# Minibinder variants against a SUKH-4 immunity protein

The target was the SUKH-4 immunity protein of a Micromonosporaceae toxin-antitoxin system: MTMPGRSEVLALLRQFDDPDLLEHPAGFDYRAEQDRFRALASSLGRRLDCVCDVDAGMNVQDASYLGQLVVPAAATVGGTAIFVRVSNFGGLALFGAERPGIYDDEETLILIGERDLRAVLEALAEFGYVPLLEDVLAREYDGTSDALREAYTRYPASWFIRYFDYL

The starting design was a minibinder of 64 residues: MRVRFTDKKGDDLASAEIPTPGSSDRDQQLLVPIREGYYLFVAGKADEIDYDIVDAIAEELRRL

Backbone model:
């Protein structure tokens, strides 16, 4: 499995961007998406011989993402935890080392390493998620939601906020 | 908190870790425009973000 290139990712970000619905798309089946995410966590746990920590449901409100799982550092080859955060939109799944915002894409891939990266990518593919790294998201939101753009007056909204953060 | 000064492609031109106290479970990120296509990206726990430090860094970068 390969990750999409930067141009493909940018196209997907614009494709799933709803001008009016920021938290989740129309017809969003919350229970089904939660079941899918928890199945992902179980599959990744089996691949890495661990129990993933899952933060979802009532703990994630007023946000554009569904939840986050964490592979504990003790279970990783690189000795850093691995997070996977899943958007409410497009099956988009951001992964990285420790927590969002800490490392750039190059640092992230070095820290995760090939064996664990393969496990993450295979688990995401198993459930139809689209794997993303963070650098493409660290860009000013230039999509179709005037409401999102206008809500961020001190600092502009980013594509990370659009898909993977509290709103 | 970590700061990254980035170009139009998102490539880091400079970065630093700035020790600030905080223990929040919530992550936060800011995208601070410096000039056309150049940003200061700030990440940390929500209570680690020191907006006075961020603004001071942004002001210095705008002078360059």
């Amino acid at each position: 499995m390969t990750m999409p290139g930067r141009s493909e990712v940018l196209a997907l970000l614009r494709q799933f961007d709803d001008p009016d619905l920021l938290e989740h798309p129309a017809g969003f089946d919350y229970r089904a998406e939660q079941d899918r995410f928890r199945a992902l966590a179980s599959s990744l746990g089996r691949r890495l011989d661990c129990v993933c920590d899952v933060d979802a449901g009532m703990n994630v409100q007023d946000a554009s993402y569904l939840g986050q799982l964490v592979v504990p550092a003790a279970a990783t080859v690189g000795g850093t935890a691995i997070f996977v955060r899943v958007s409410n939109f497009g099956g988009l799944a951001l992964f990285g080392a420790e927590r969002p915002g800490i490392y750039d894409d190059e640092e992230t891939l070095i820290l995760i390493g090939e064996r664990d990266l393969r496990a993450v990518l295979e688990a995401l593919a198993e459930f139809g998620y689209v794997p993303l790294l963070e650098d493409v998201l660290a860009r000013e939101y230039d999509g179709t939601s005037d409401a999102l753009r206008e809500a961020y007056t001190r600092y502009p909204a980013s594509w990370f906020i659009r898909y993977f953060d509290y709103l | 908190m970590r700061v990254r000064f980035t170009d139009k492609k998102g490539d880091d031109l400079a970065s630093a870790e700035i020790p600030t106290p905080g223990s929040s479970d919530r992550d936060q990120q800011l995208l601070v425009p410096i000039r056309e296509g150049y940003y200061l990206f700030v990440a940390g726990k929500a209570d680690e973000i020191d907006y006075d430090i961020v603004d001071a860094i942004a002001e210095e970068l705008r002078r360059l």

The site on the target consisted mostly of loops, including Arg99 to Asp104, Ala138 to Glu140 and Arg154 to Pro156. Helices contributed Arg6, Glu107, Asp135 and Phe160, and a strand contributed Arg85, giving a surface that mixed both charges with nonpolar patches.

All structures and binding effects described here were computed, and none was measured. Each step made one mutation in the template, meaning the best design up to that point.

## 1. Glutamate in place of Asp27

Glutamate in place of Asp27, in the binder's third strand, was predicted to impair binding. Neither the starting design nor the variant could be placed reliably on the target, so no contacts explained the result. The mutation preserved the negative charge and added a methylene group, which suggested that reach or flexibility mattered here. Asp27 was retained.

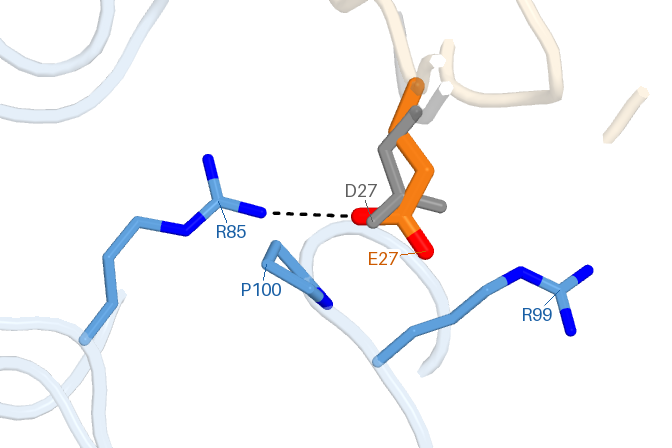
Glutamate in place of Asp27, with the old side chain in gray, the new one in orange and target residues Arg85, Arg99 and Pro100 in blue. Each close-up shows one of several predicted models, with close polar atoms joined by dashes; a bond that most other predictions lack is treated as absent in the text.

## 2. Lysine in place of Arg26

Lysine in place of Arg26, in the loop just before that strand, was computed to be unfavorable. The binder's position remained uncertain with either residue. Both are positively charged, but lysine lacks the flat guanidinium group that lets arginine stack against other side chains. Whether this caused the difference could not be established, and the starting design stayed as the template.

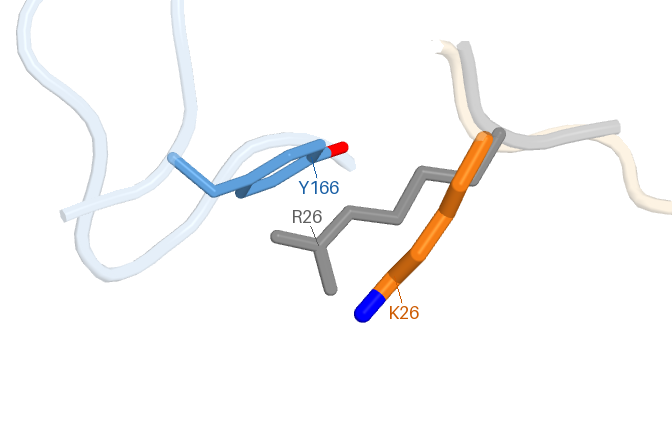
Lysine in place of Arg26, shown with Tyr166 of the target.

## 3. Tyrosine in place of Lys9

With tyrosine in place of Lys9, in a binder loop, predicted binding was essentially unchanged. Exchanging a flexible, positive side chain for a neutral aromatic one still left the binder without a well-defined placement, so there were no contacts to compare. The mutation was not carried forward.

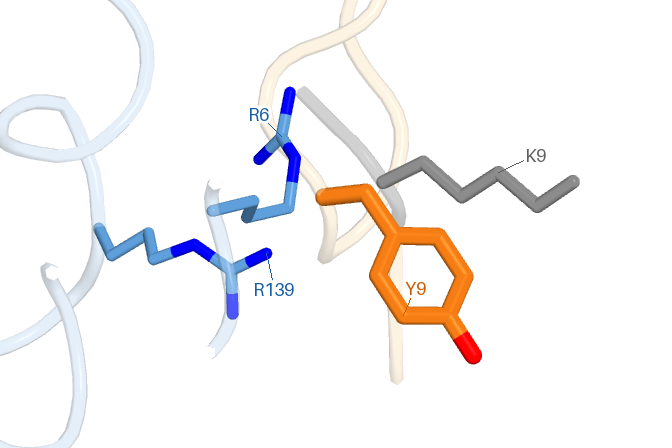
Tyrosine in place of Lys9, shown with target residues Arg6 and Arg139.

## 4. Arginine in place of Lys45

Arginine in place of Lys45, in the binder's fourth strand, was predicted to improve binding. The complex now had a definite arrangement, in which Arg45 lay against the target's Arg99.

This brought two positive charges close together, which would ordinarily carry a cost. Arginines can stack despite their charge, and the packing may have offset the repulsion, but this contact alone did not clearly account for the gain. The Arg45 variant became the template.

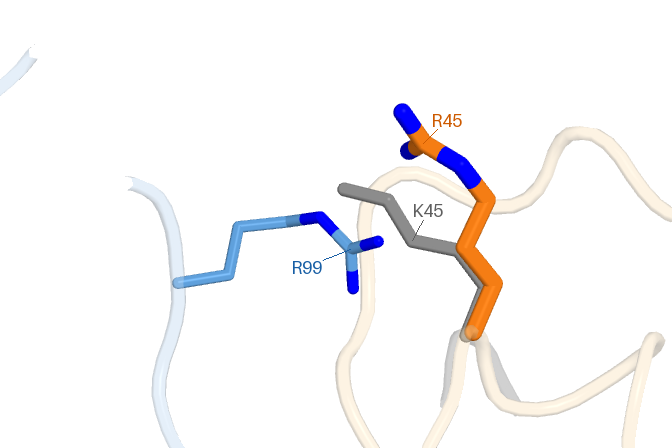
Arginine in place of Lys45, shown with the target's Arg99.

## 5. Aspartate in place of Lys9

Aspartate in place of the binder's Lys9 was computed to be strongly favorable. The lysine had only grazed the target's Arg6. Asp9 used its backbone to hydrogen-bond with target residues Arg6 and Arg139, and its side chain formed a salt bridge with Arg139. Elsewhere, binder Asp11 gained a salt bridge with target Arg6, and binder Tyr39 came to rest against target Glu140.

A plausible reading was that removing a long, positive side chain let the loop settle beside the target's arginines, with a short replacement leaving room for the backbone to approach. Asp9 joined Arg45 in the template.

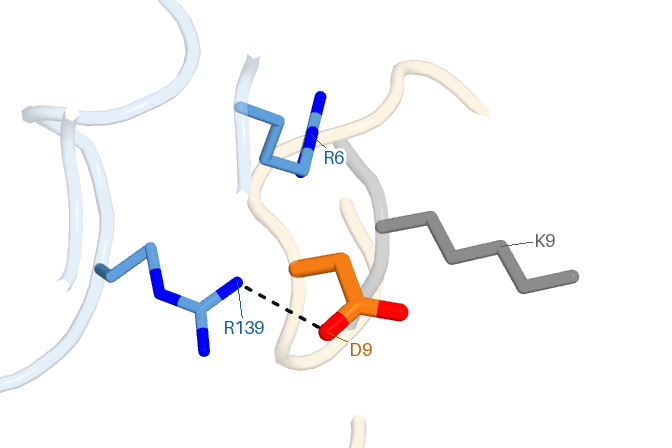
Aspartate in place of Lys9, shown with Arg6 and Arg139 of the target.

## 6. Leucine in place of Pro33

Leucine in place of Pro33, in the binder's third strand, was predicted to be severely damaging. The proline had sat against the target's Pro156, whereas the leucine variant had no dependable placement. Proline offers a compact nonpolar ring and also restricts the backbone. A larger, more flexible residue may have disturbed either the fit between the rings or the local shape of the strand. The template kept Pro33.

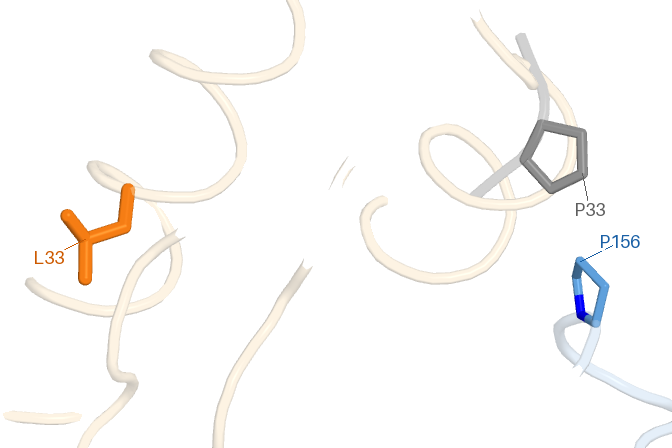
Leucine in place of Pro33, with the variant laid onto the earlier design's pose and the target's Pro156 drawn.

## 7. Leucine in place of Val32

Predicted binding was reduced with leucine in place of Val32, in the same binder strand. Both side chains made contact with the target's Tyr155, so no lost partner explained the decline. Valine is shorter and branches at its beta carbon, which suits a strand, and leucine probably fitted less comfortably against the aromatic ring. Val32 stayed.

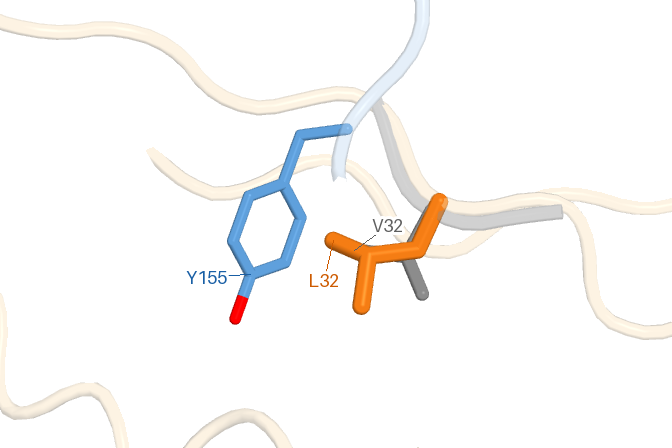
Leucine in place of Val32, shown with target residue Tyr155.

## 8. Methionine in place of Leu31

Methionine in place of Leu31, also in the binder's third strand, was expected to hurt binding greatly. Leucine had nestled against Ala138, Arg139 and Glu140 in a target loop. With methionine, the binder's position on the target became uncertain. Since both residues are nonpolar and similar in size, the result suggested that leucine's branched shape mattered as well as its hydrophobicity. The mutation was dropped.

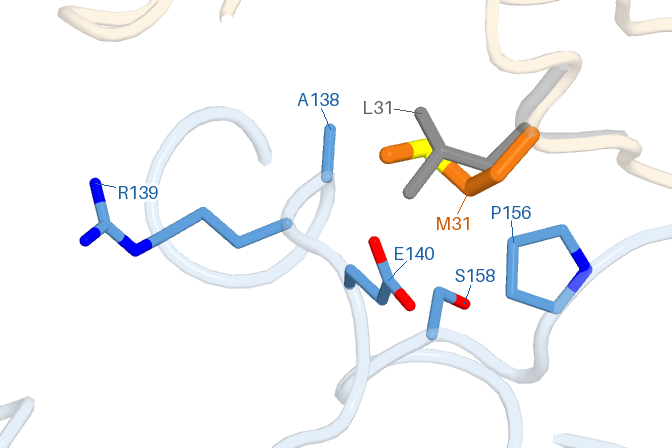
Methionine in place of Leu31, shown with target residues Ala138, Arg139, Glu140, Pro156 and Ser158.

## 9. Threonine in place of Asp12

Threonine in place of Asp12, a binder loop residue, was predicted to be advantageous. The aspartate had held its negative charge near the target's Asp104, while the neutral threonine rested against that same residue. In the binder's first strand, Arg4 also gained a hydrogen bond to the backbone of target Gly101.

Relief of charge repulsion was the simplest explanation, since threonine can stay beside a carboxylate while remaining small and polar. The template now carried Asp9, Thr12 and Arg45.

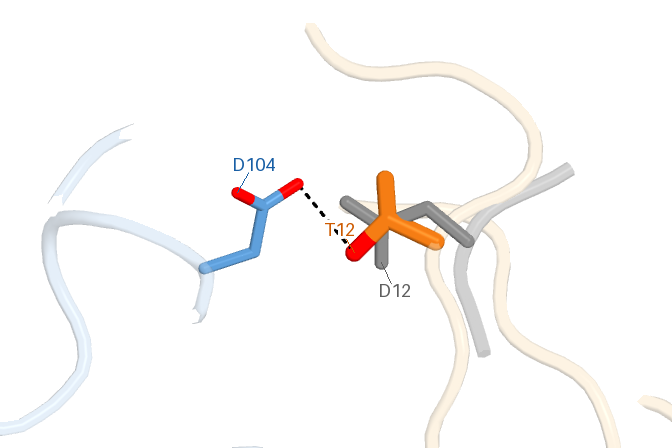
Threonine in place of Asp12, shown with the target's Asp104.

## 10. Tryptophan in place of Asp9

Tryptophan in place of the binder's Asp9 was computed to be unfavorable. In the current template, the backbone of Asp9 hydrogen-bonded to target Arg6. Tryptophan exchanged that bond for packing against the target's Arg6 and Leu10. Binder Arg2 gained a hydrogen bond to the backbone of target Ile102, while binder Arg4 lost its bond to target Gly101.

The bulky ring may have displaced the loop, with the added nonpolar contact failing to compensate. Asp9 was kept.

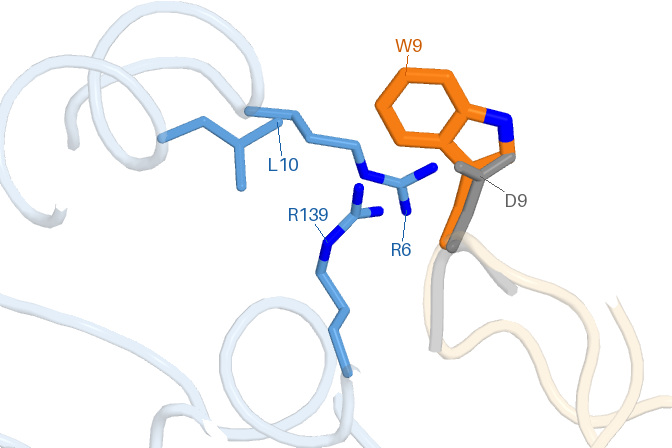
Tryptophan in place of Asp9, shown with target residues Arg6, Leu10 and Arg139.

## 11. Phenylalanine in place of Gly10

Phenylalanine in place of Gly10, in the same binder loop, was predicted to impair binding. Glycine had made only glancing contact with target residues Asp135, Ala138 and Arg139, whereas the new ring pressed against Asp135 and Ala138. Binder Arg2 gained a hydrogen bond to the backbone of target Ile102, and binder Asp11 no longer lay near the like charge of target Asp135.

These changes looked helpful and did not explain the outcome. A large hydrophobic group beside a carboxylate, or strain in the loop, might have outweighed them. The template was left as it was.

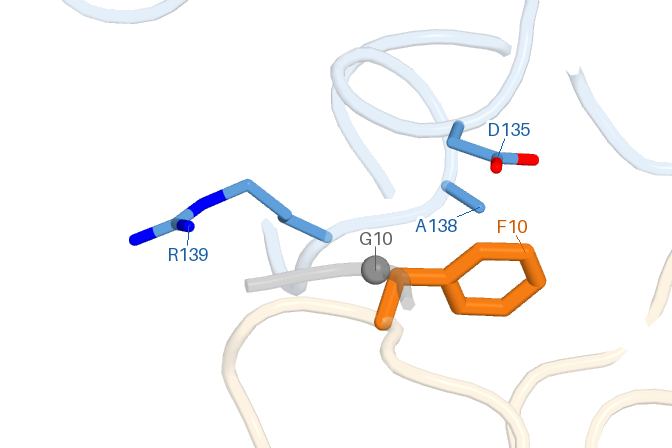
Phenylalanine in place of Gly10, shown with Asp135, Ala138 and Arg139 of the target.

## 12. Isoleucine in place of Arg4

With isoleucine in place of Arg4, in the binder's first strand, predicted binding was sharply reduced. Arginine had linked separate parts of the target through a salt bridge with Asp135, a hydrogen bond to the backbone of Gly101 and packing against Asp104. The variant could not be positioned with any certainty.

Isoleucine suits a strand but has neither a charge nor side-chain hydrogen-bond donors, so it probably could not serve this acidic region. Arg4 remained.

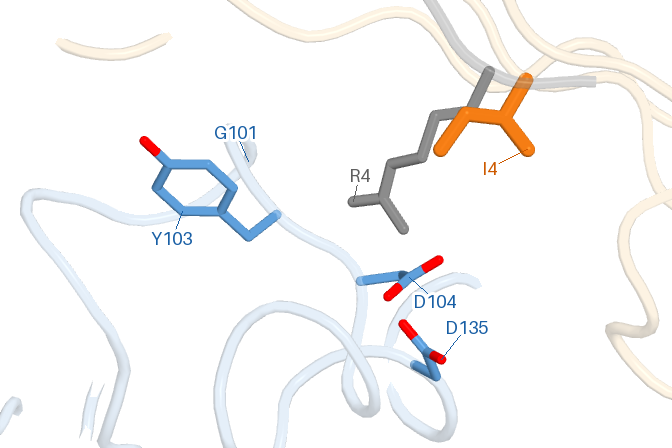
Isoleucine in place of Arg4, shown with target residues Gly101, Tyr103, Asp104 and Asp135.

## 13. Serine in place of Asp9

Serine in place of the binder's Asp9 was predicted to be tolerated, with no clear gain or loss. It preserved the loop's backbone hydrogen bond to target Arg6, and binder Arg2 gained a bond to the backbone of target Ile102.

A negative charge therefore seemed unnecessary at this position. Taken with the lysine, tyrosine and tryptophan variants, the result pointed to a preference for a small polar residue. The template kept Asp9.

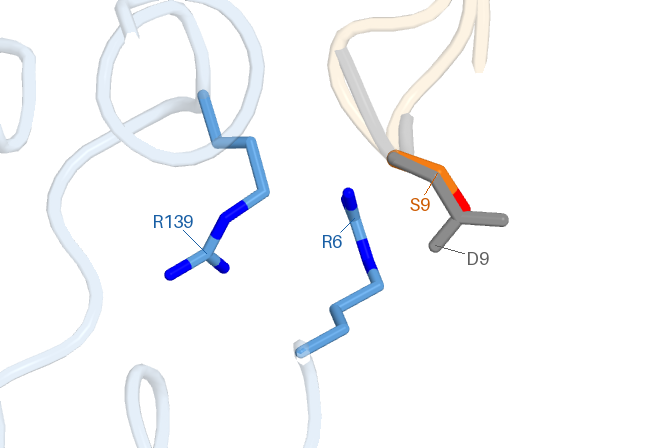
Serine in place of Asp9, shown with the target's Arg6 and Arg139.

## 14. Serine in place of Asp25

Serine in place of Asp25, in the loop before the binder's third strand, left predicted binding about the same. The backbone of Asp25 had hydrogen-bonded to target Arg99, while serine made no persistent contact with the target. That bond apparently contributed little, perhaps because water could replace it at low cost. The mutation was not adopted.

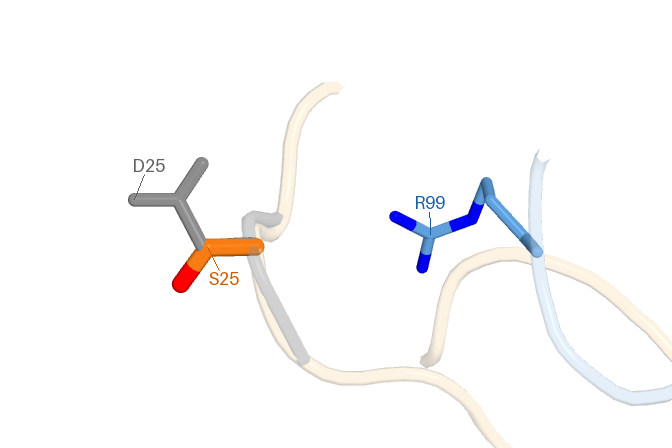
Serine in place of Asp25, shown with target residue Arg99.

## 15. Asparagine in place of Gly10

Asparagine in place of the binder's Gly10 was computed to be roughly neutral. Where glycine had only brushed the target, asparagine hydrogen-bonded to Asp135 and lay against both Asp135 and Ala138. Binder Arg2 gained a hydrogen bond to the backbone of target Ile102, binder Asp9 formed a salt bridge with target Arg6, and binder Tyr51 met target Arg154.

However, binder Arg4 lost its interactions with target residues Gly101, Asp104 and Asp135. Asparagine may have competed with it for Asp135, so that gains and losses cancelled. Gly10 was retained.

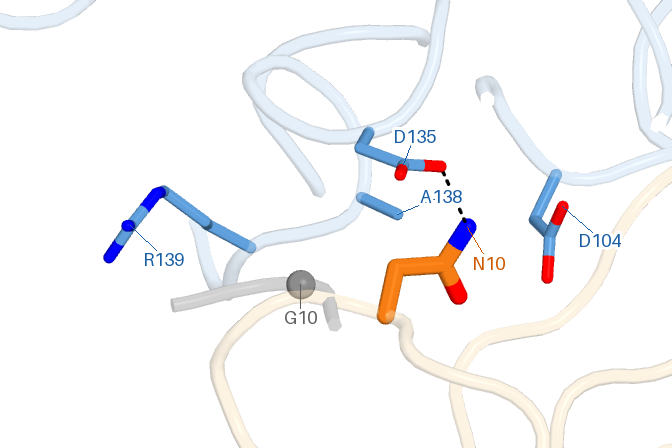
Asparagine in place of Gly10, shown with target residues Asp104, Asp135, Ala138 and Arg139.

## 16. Tryptophan in place of Val32

Tryptophan in place of Val32, in the binder's third strand, was predicted to be highly damaging. Valine had rested against target Tyr155, and no reliable arrangement of the complex emerged with tryptophan. Together with the milder decline for leucine, this suggested a confined space in which larger side chains fitted progressively worse. The template kept Val32.

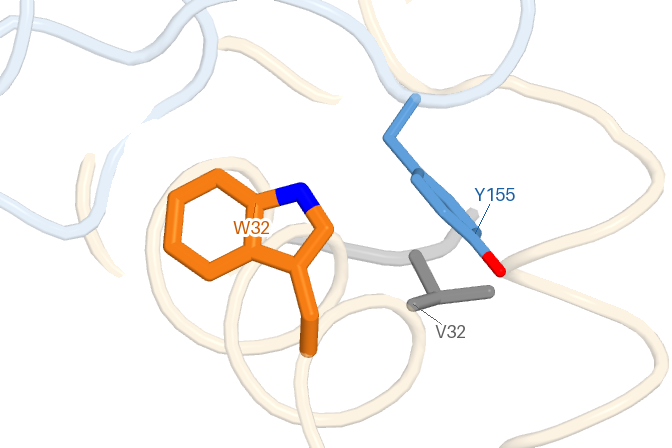
Tryptophan in place of Val32, with the variant laid onto the earlier design's pose and the target's Tyr155 drawn.

## 17. Lysine in place of Arg45

With lysine in place of Arg45, restoring the original residue in the binder's fourth strand, predicted binding was practically unchanged. Lysine still lay against target Arg99, without the close approach of like charges seen with arginine.

The advantage of arginine in step 4 thus seemed to depend on the rest of the binder. Once Asp9 and Thr12 were present, the interface may have been settled enough to accept either residue. Arg45 stayed in the template.

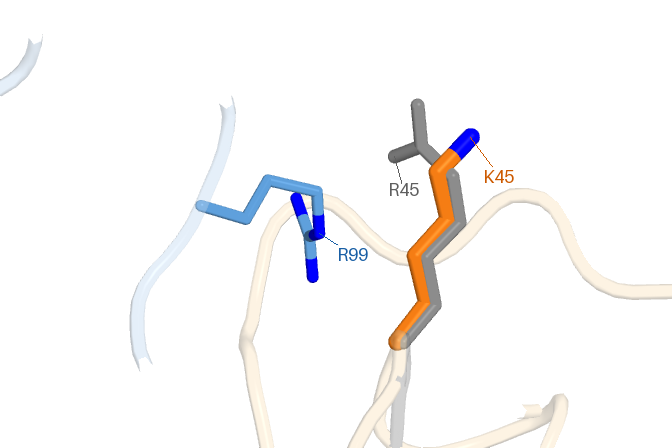
Lysine in place of Arg45, shown with Arg99 of the target.

## The final design

The best design overall had this sequence: MRVRFTDKDGDTLASAEIPTPGSSDRDQQLLVPIREGYYLFVAGRADEIDYDIVDAIAEELRRL

It carried aspartate in place of Lys9, threonine in place of Asp12 and arginine in place of Lys45. Its predicted binding was greatly improved over the start, and its modelled interface was well defined.

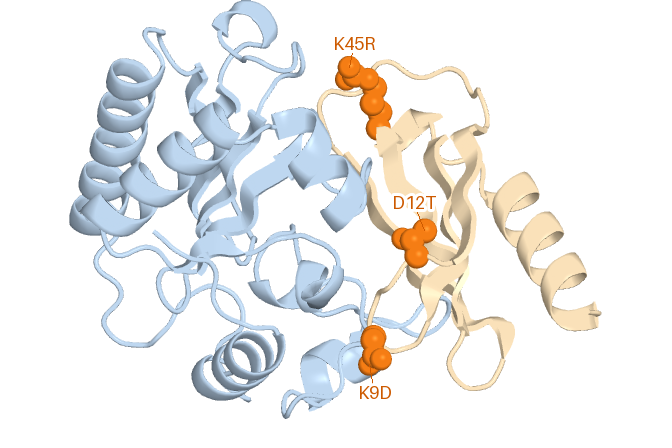
The whole final complex, with the target in pale blue, the binder in pale orange and the side chains that differ from the start as orange spheres.

## What the predictions favored for this target

The predictions favored a closely fitted nonpolar stretch in the binder's third strand, with Leu31 against the target loop around Glu140, Val32 against target Tyr155 and Pro33 against target Pro156. They also favored a long, positive hydrogen-bond donor at binder position 4, where arginine reached the target's Asp135 and Gly101.

In the binder loop from positions 9 to 12, the preferred residues were aspartate or serine at 9, glycine or asparagine at 10, and neutral threonine at 12. Position 25 accepted serine, and position 45 accepted either arginine or lysine in the final design. Other modelled contacts went untested, including salt bridges from binder Arg2 to target Glu107 and from binder Asp55 to target Arg154.

The features to avoid, as predicted, were lysine or tryptophan at binder position 9, phenylalanine at 10, a negative charge at 12, isoleucine at 4, and larger or differently shaped side chains at 31 to 33. Even conservative mutations of binder Arg26 and Asp27 were computed to be unfavorable, although both were tried only in the starting design. In the final complex, that arginine lay against target Tyr166 and that aspartate formed a salt bridge with target Arg85.